# Designing a helical minibinder against UPF0234 protein CFH19_01064

The target was CFH19_01064, a UPF0234 family protein from Pseudomonadota. The binding site was a mostly helical surface, mixing nonpolar and charged side chains, together with neighbouring loops.

Target sequence: MASFDIVNRLDYQEIDNAIGNTIREIENRYDFKGSKSSLQRKEKEFIIITEDELKLNQIHGLIISHLVKRKVDPLCISKKNIEKISGSKLRQIYTLIEGIDQSIAKDIVSKIKKLKIKVQVKINGNELRVEGKKKDDLQYVMQTINESNLKIPIQFTNFRD

The starting design, a 63-residue minibinder, faced this site with two helices.

Starting sequence: SEERRERKRRLRKIIKSIEPYLEDMEELLRELKKKNPRIYRQLKKYYDFEKKRKERLKKELKE

In silico complex, binder last:
Amino acid sequence: MASFDIVNRLDYQEIDNAIGNTIREIENRYDFKGSKSSLQRKEKEFIIITEDELKLNQIHGLIISHLVKRKVDPLCISKKNIEKISGSKLRQIYTLIEGIDQSIAKDIVSKIKKLKIKVQVKINGNELRVEGKKKDDLQYVMQTINESNLKIPIQFTNFRD
Amino acid sequence: SEERRERKRRLRKIIKSIEPYLEDMEELLRELKKKNPRIYRQLKKYYDFEKKRKERLKKELKE
């Protein structure tokens, strides 16, 4: 009986590295000179403060590029609404998405069941476990999940024979 | 006028500071095109935005 876990785990060190690289690039961009732009992570939130929506969009693109360079899937961040704050500044909060919520977990279970292969799927907290006798079946599950366009990052881990 | 010359100097500095970003993005997009089409498409729109912006700034320099 072989098994693996379906997880969404965040690499906070690589996320912080990407944030740091974004800050350094902003400091070197002449079109940001004199702007009061800041980026900071507090637990599972990532806060951007800058002066206008053009700069928010530019900073978002920089964050995506540096996440990708660090091999971090950009699906790990989710935008909240933009807020106007004092000093004619804008604040954008991103939520870091860790784990698999119940609705997405149920969607994954449904997709696996539609394959009509002999595997067992268990939801275990914010993760899933897939078990089966045939390793080819487990590979087919992983391929199906990879192709399903989920809205969160997914990793396959804890492989057991 | 001095104001026009100062504006053009500022535009040149902005354009020059954007170029390293575009070069890095071009390299990253080349790697992603086959390996990860979803991330490629996501990142390409930010690249295209900044590249179009650079071209607009270059047109302003010629005025």
């Amino acid at each position: 009986m072989a098994s693996f876990d379906i997880v969404n785990r965040l690499d906070y060190q690589e996320i912080d590295n990407a944030i740091g690289n974004t800050i350094r690039e902003i400091e070197n961009r002449y079109d940001f000179k004199g702007s009061k732009s800041s980026l900071q992570r507090k637990e599972k939130e990532f806060i951007i403060i800058t002066e206008d929506e053009l700069k928010l969009n530019q900073i978002h693109g920089l964050i995506i590029s540096h996440l990708v360079k660090r091999k971090v899937d950009p699906l790990c961040i989710s935008k909240k609404n933009i807020e106007k704050i004092s000093g004619s500044k804008l604040r954008q909060i991103y939520t870091l998405i860790e784990g698999i919520d119940q609705s997405i977990a149920k969607d994954i279970v449904s997709k696996i069941k539609k394959l009509k292969i002999k595997v067992q799927v268990k939801i275990n907290g914010n993760e899933l476990r897939v078990e089966g006798k045939k390793k080819d079946d487990l590979q087919y599950v992983m391929q199906t999940i990879n192709e399903s366009n989920l809205k969160i990052p997914i990793q396959f881990t804890n492989f057991r024979d | 006028s001095e104001e026009r010359r100062e504006r053009k100097r500022r535009l040149r500095k902005i354009i020059k500071s954007i170029e390293p970003y575009l070069e890095d993005m071009e390299e990253l997009l080349r790697e992603l095109k086959k390996k990860n089409p979803r991330i490629y498409r996501q990142l390409k729109k930010y690249y295209d935005f900044e590249k179009k912006r650079k071209e607009r700034l270059k047109k302003e320099l010629k005025e």

All structures and outcomes described here were predicted computationally, and none was measured. Each round applied substitutions to the best binder so far, called the current lead.

## Round 1

Against the starting design, the K13L/Y21K/E50F variant won on predicted affinity. Binder Glu50 had paired with target Arg29 but sat near the like-charged Asp31; Phe50 instead lay against target Gln58, Gly61 and Leu62. On the binder's first helix, Lys21 kept the tyrosine's contact with target Leu62 and added a salt bridge to Glu25 and a hydrogen bond to Ser65. Binder Leu13 met target Tyr30 as the lysine had. Better packing and charge matching probably helped, though no single substitution could be credited. This variant became the current lead.

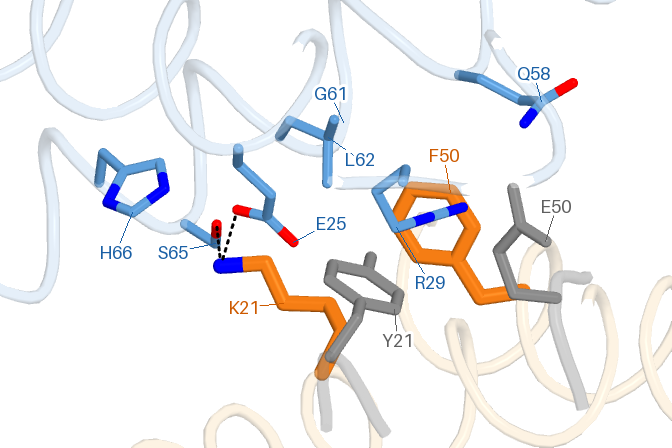
Y21K and E50F near target Glu25, Gln58, Gly61, Leu62 and Ser65, with old side chains gray, new ones orange and target residues blue. Dashes in these pictures mark polar contacts in a single prediction; only those that persist from model to model count as bonds in the text.

## Round 2

After I14Y/L28F, the binder was predicted to hold the target far more loosely than the current lead did. On its first helix, Ile14 had touched target Tyr30 and Asp31, and Leu28 had touched target Lys69. The larger rings may have fitted poorly, but the variant could not be placed reliably.

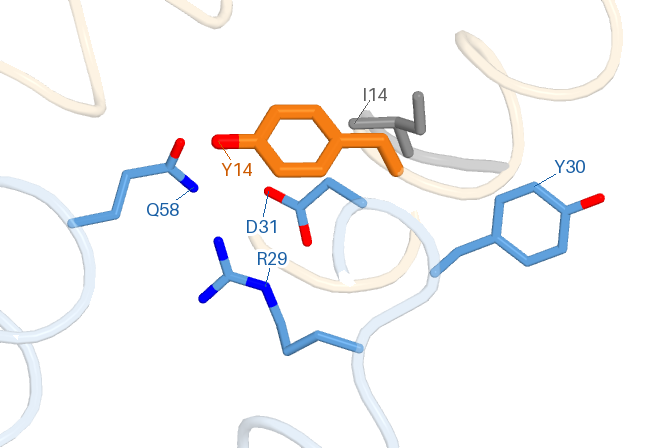
I14Y overlaid on the earlier pose, beside target Tyr30 and Asp31.

## Round 3

Adopting L28F/R38M/F50A was expected to weaken binding greatly, and no dependable pose emerged. Methionine could not keep binder Arg38's salt bridge to target Asp73, and alanine lacked the ring that had covered target Gln58, Gly61 and Leu62. Either loss, or the recurring L28F, could have been responsible.

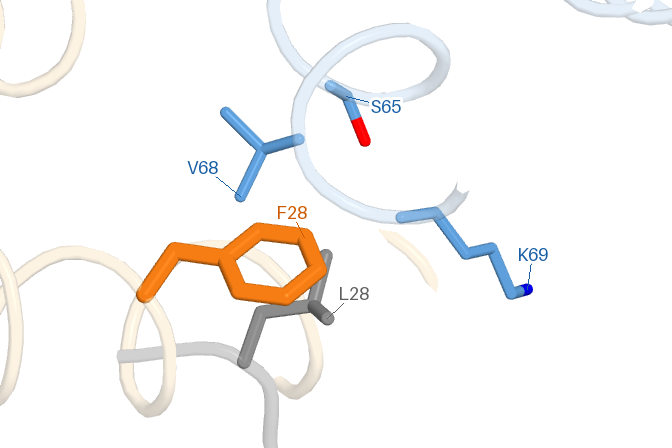
L28F beside target Ser65, Val68 and Lys69.

## Round 4

Against the current lead, R10Q/S17K/L43K lost heavily on predicted affinity. Binder Arg10 had rested on target Tyr30, Ser17 had grazed the target's Arg29 loop, and Leu43 had met target Ser65. The new pose was uncertain, but one lysine may have repelled target Arg29 while the other buried a charge.

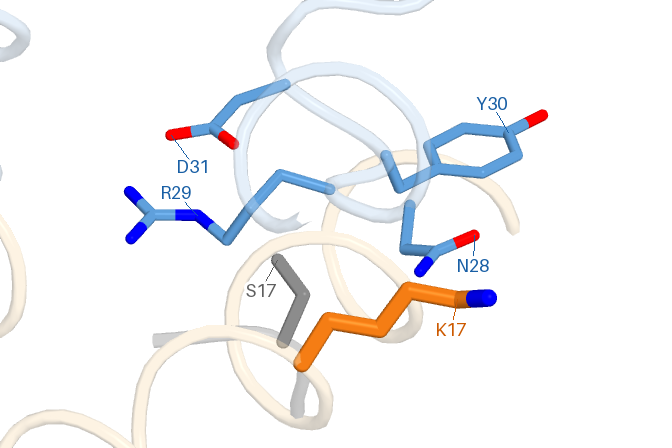
S17K superimposed on the earlier pose, near target Arg29, Tyr30 and Asp31.

## Round 5

After R38H/Q42R/Y46F, the modelled grip was much looser than the current lead's, with no convincing placement. On the binder's second helix, histidine was unlikely to preserve Arg38's pairing with target Asp73, and phenylalanine lacked the hydroxyl with which Tyr46 presumably bonded to target His60. Binder Gln42 had only skimmed the target. The three effects could not be separated.

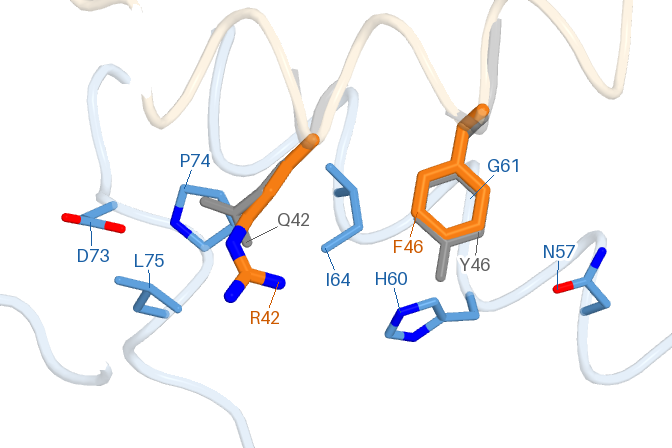
Y46F and Q42R among target His60, Ile64, Asp73 and Pro74.

## Round 6

Had K21I/I39T/F49L been adopted, the target would have been held far more weakly, according to the prediction. Binder Lys21 had made polar links to target Glu25 and Ser65, Ile39 had sat against target Val68 and Pro74, and Phe49 against target Leu54, Asn57 and Gln58. No reliable pose resulted, plausibly because a charge pair was removed while two nonpolar side chains shrank.

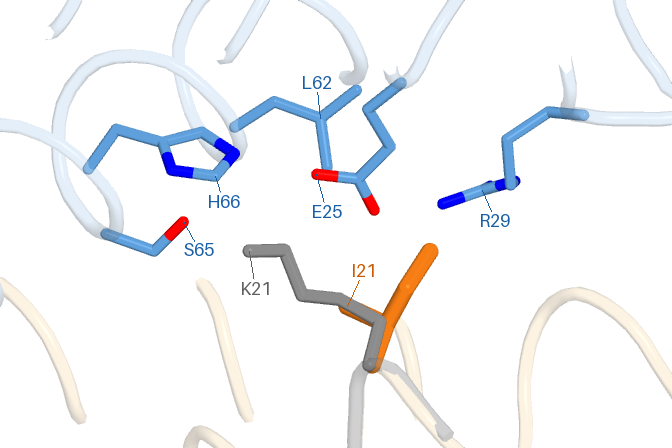
K21I overlaid on the earlier pose, near target Glu25, Leu62 and Ser65.

## Round 7

The L13G/S17H/K21L variant lost to the current lead by a wide margin in computed affinity, and its position was unresolved. Glycine removed the binder side chain touching target Tyr30 and may have destabilized the first helix, while leucine could not pair with target Glu25. The role of binder His17 was unclear.

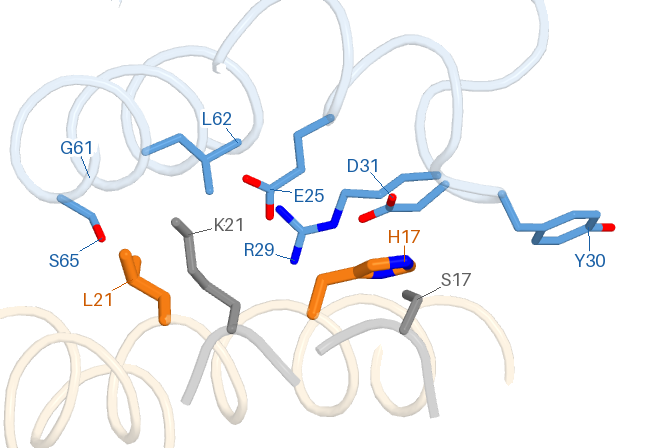
K21L and S17H with target Glu25, Arg29, Tyr30 and Leu62.

## Round 8

After R38L/L43E/R53Y, the binder was expected to hold on far more loosely than the current lead. Binder Arg38 and Arg53 had formed salt bridges with target Asp73 and Asp31, respectively. Removing both, while putting a charge where leucine had met target Ser65, could explain why no credible complex emerged.

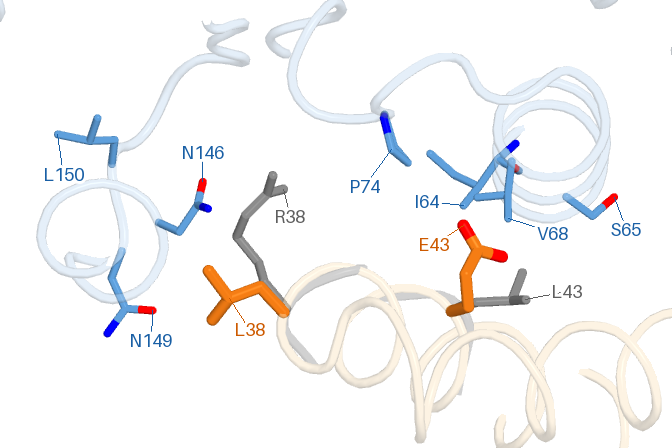
R38L and L43E laid onto the earlier pose, near target Ile64, Ser65, Val68 and Pro74.

## Round 9

Adopting D24G/F49K was predicted to leave the target much more weakly held. Binder Asp24 had only brushed target Lys69, whereas Phe49 had covered target Leu54, Asn57 and Gln58. Lost aromatic packing and a helix loosened by glycine were both possible causes, with no trustworthy pose to distinguish them.

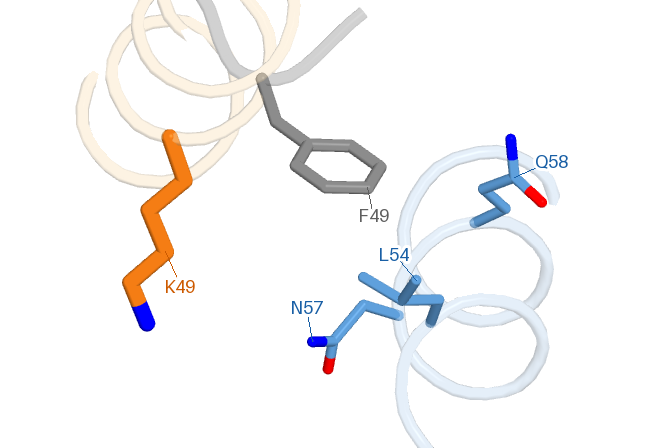
F49K beside target Leu54, Asn57 and Gln58.

## Round 10

Against the current lead, K21I/F49Y lost badly on modelled affinity. Binder Ile21 gave up the links to target Glu25 and Ser65 and settled against target Gln58, Gly61 and Leu62. Binder Tyr49 traded the phenylalanine's packing for a hydrogen bond to target Asn57. Binder Arg10 and Ile14 also left target Tyr30, suggesting that the first helix had shifted to a less favorable position.

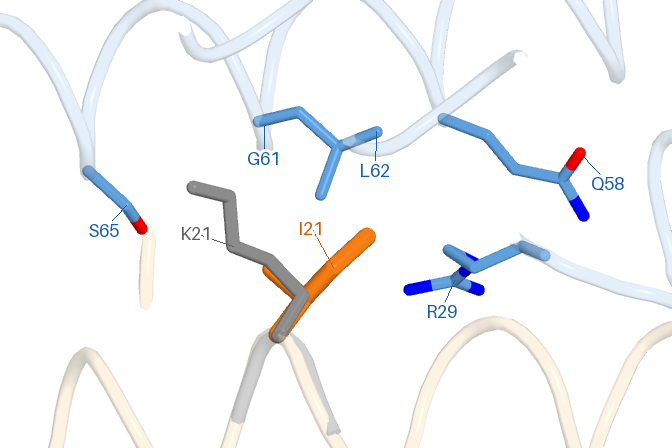
K21I near target Gln58, Gly61 and Leu62, with the old binder laid onto the new pose.

## Round 11

After L28M/Q42I, the binder was predicted to hold the target more tightly than the current lead did. Binder Met28 reached target Val68 as well as Lys69, which the leucine had already touched. Binder Ile42 nestled against target Pro74 and Leu75, which the glutamine had scarcely reached, and binder Lys21 gained a hydrogen bond to target His66. Fuller coverage of the nonpolar patch was the likely benefit. Both substitutions were carried forward in the new lead.

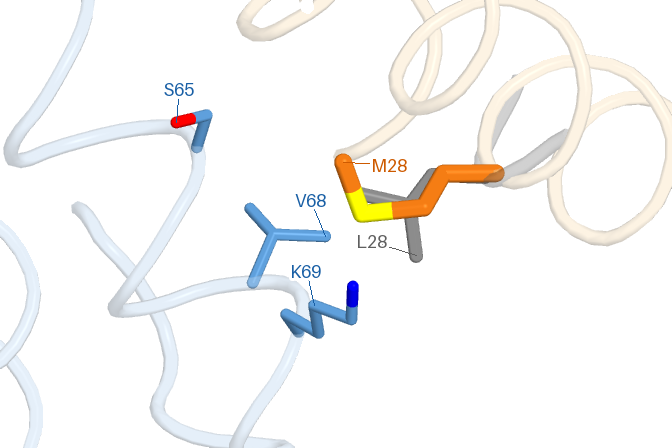
L28M beside target Ser65, Val68 and Lys69.

## Round 12

With D24E/R53V, the target was expected to be held about equally tightly. Binder Glu24 preserved the aspartate's salt bridge to target Lys69. In this lead, binder Arg53 made only glancing contact with target Leu54 and Gln58, as did the valine. The lead stayed unchanged.

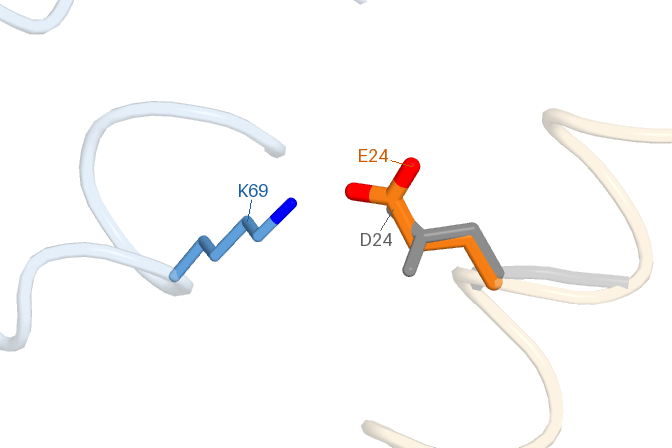
D24E beside target Lys69.

## Round 13

Against the current lead, L43Q/Y46S lost heavily on predicted affinity and had no well-defined pose. Binder Leu43 had touched target Ser65 and Val68, while Tyr46 had spanned target His60, Gly61 and Ile64 and bonded to the histidine. A polar amide and a short serine probably stripped much of the packing from the binder's second helix.

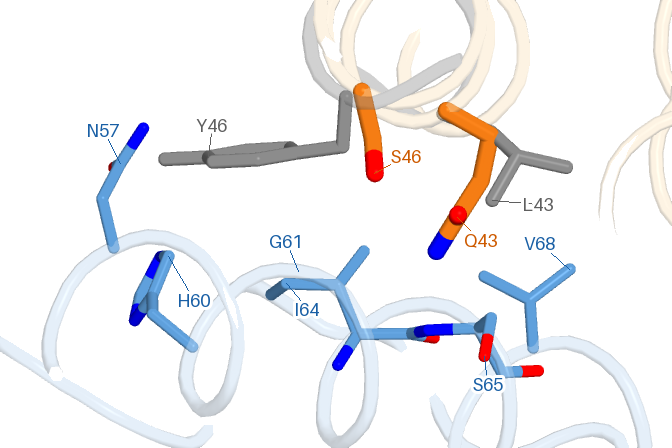
Y46S and L43Q overlaid on the earlier pose, facing target His60, Ile64, Ser65 and Val68.

## Round 14

After S17D/K59A, the modelled hold was about as tight as the current lead's. Binder Asp17 engaged the loop that serine had grazed, touching target Arg29 and hydrogen bonding to the backbone of target Tyr30. Binder position 59 made no lasting contact either way. Salt bridges appeared elsewhere and the bond to target His66 disappeared, with no net gain. Neither substitution was kept.

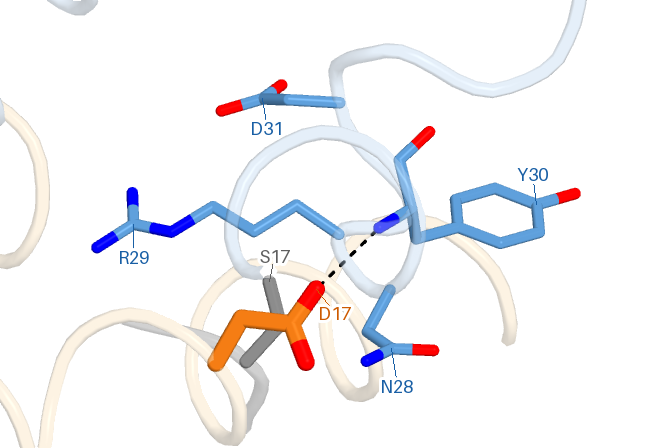
S17D beside target Asn28, Arg29, Tyr30 and Asp31.

## Round 15

Adopting R38K/K52R/R53V was predicted to weaken the hold on the target. Binder Lys38 still touched target Leu75 but lacked arginine's salt bridge to target Asp73, perhaps because of its shorter reach. That was the likeliest cause, although not isolated: binder position 52 made no steady contact, and R53V had been tolerated in round 12.

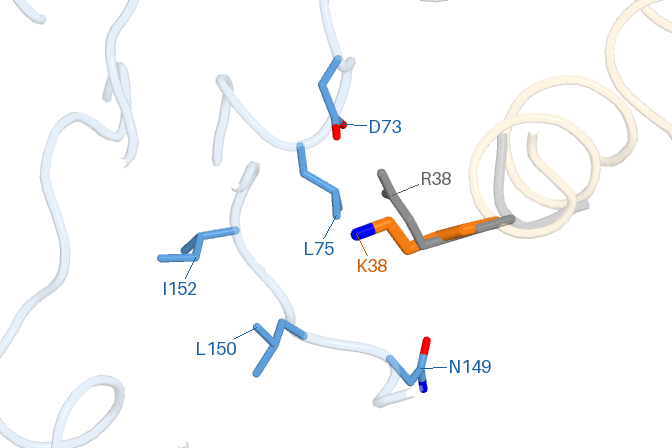
R38K near target Asp73, Leu75 and Asn149.

## Round 16

Against the current lead, S17D/F50N lost on computed affinity. Binder Asn50 kept none of the ring's packing on target Gln58, Gly61 and Leu62. Binder Asp17 again bonded to the target loop, this time close to the like-charged Asp31. Since S17D had been tolerated in round 14, the missing ring was the stronger suspect.

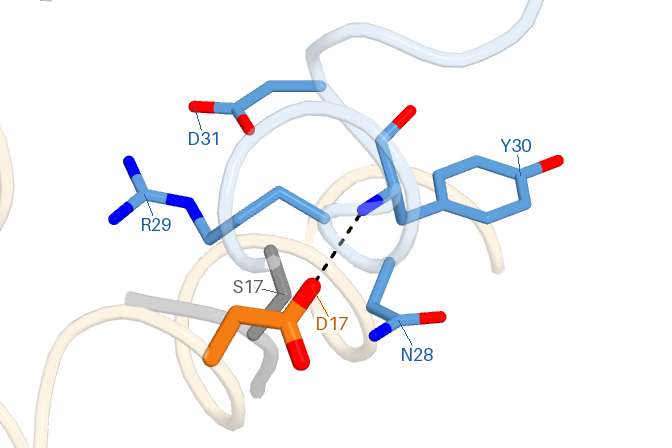
S17D with target Arg29, Tyr30 and Asp31.

## Round 17

After I18E/L43R, the predicted hold was far looser than the current lead's, and the binder could not be positioned reliably. Binder Ile18 had lain at the edge of target Arg29 and Asp31, where glutamate would meet mixed charges. Binder Arg43 probably suited the surface around target Val68 poorly, in keeping with the other polar replacements of Leu43.

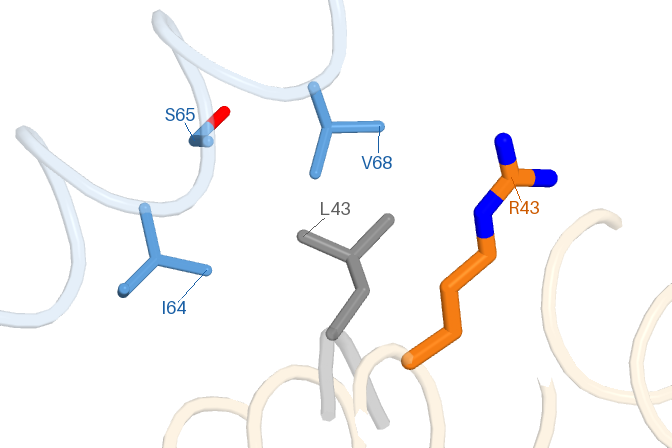
L43R facing target Ile64, Ser65 and Val68.

## Round 18

Had I14Y/S17Y been adopted, the target was expected to be held more weakly. Binder Tyr14 retained isoleucine's contact with target Asp31 but lost the one with target Tyr30. Binder Tyr17 leaned on target Arg29 more than serine had, apparently without compensating.

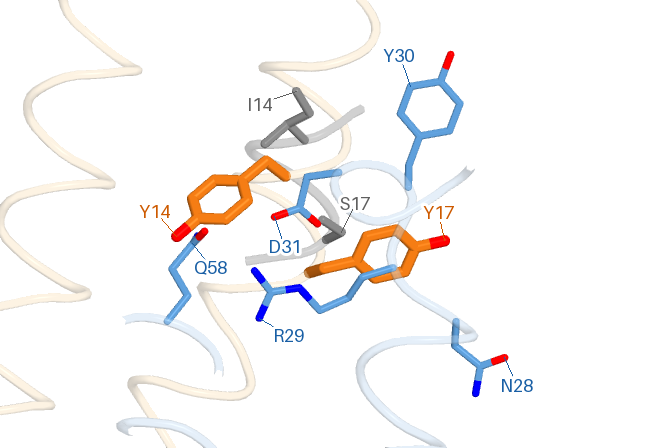
S17Y and I14Y around target Arg29, Tyr30 and Asp31.

## Round 19

Against the current lead, R10L/I14M/I18Y tied on predicted affinity. Binder Leu10 and Met14 preserved their predecessors' loop contacts. Binder Tyr18 reached further than isoleucine, touching target Arg29 and hydrogen bonding to target Asp31 and Gln58, while binder Lys21 lost its bond to target His66. The contacts did not clearly explain the tie, and the variant was not kept.

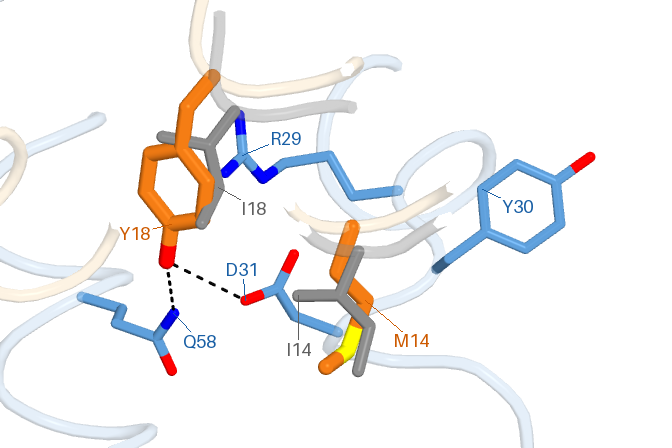
I18Y and I14M near target Arg29, Tyr30, Asp31 and Gln58.

## The final design

The best design came from round 11. It carried K13L/Y21K/L28M/Q42I/E50F, had a confidently modelled interface and was predicted to bind more tightly than the starting design.

Final sequence: SEERRERKRRLRLIIKSIEPKLEDMEEMLRELKKKNPRIYRILKKYYDFFKKRKERLKKELKE

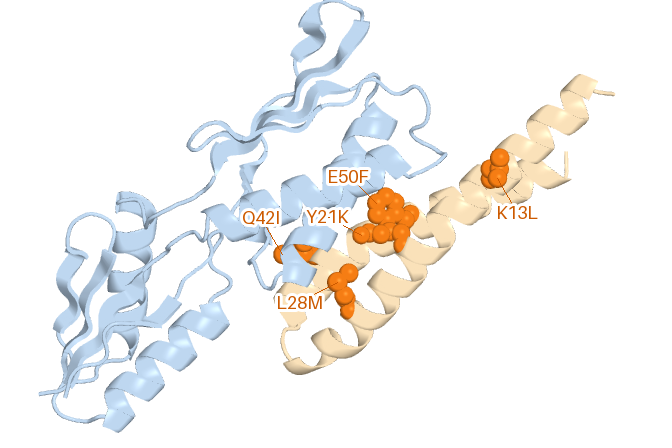
The whole final complex, with the target pale blue, the binder pale orange and side chains that differ from the start as orange spheres.

## What the predictions favored

Because substitutions always came in groups, these preferences were inferred. On the binder's second helix, the predictions favored an aromatic cluster: Tyr46 over target His60 and Ile64, Phe49 against target Leu54, and Phe50 over target Gly61 and Leu62, where the glycine presumably left room for a ring. Beside it, they favored nonpolar side chains at binder positions 28, 39, 42 and 43, covering target Val68, Pro74 and Leu75.

Around this core they favored complementary charges: binder Lys21 for target Glu25, binder Arg38 for target Asp73, and either acidic residue at binder position 24 for target Lys69. Target Tyr30 was served by aliphatic packing from binder positions 10, 13 and 14. Extra loop hydrogen bonds from binder positions 17 and 18 brought no clear gain, and positions 53 and 59 tolerated some change.

The changes to avoid were those seen in variants with weaker predicted binding: polar or charged residues at binder position 43, aromatic rings at 14 or 28, aliphatic replacements for Lys21, any tested replacement for Arg38, and smaller or more polar side chains in the aromatic cluster.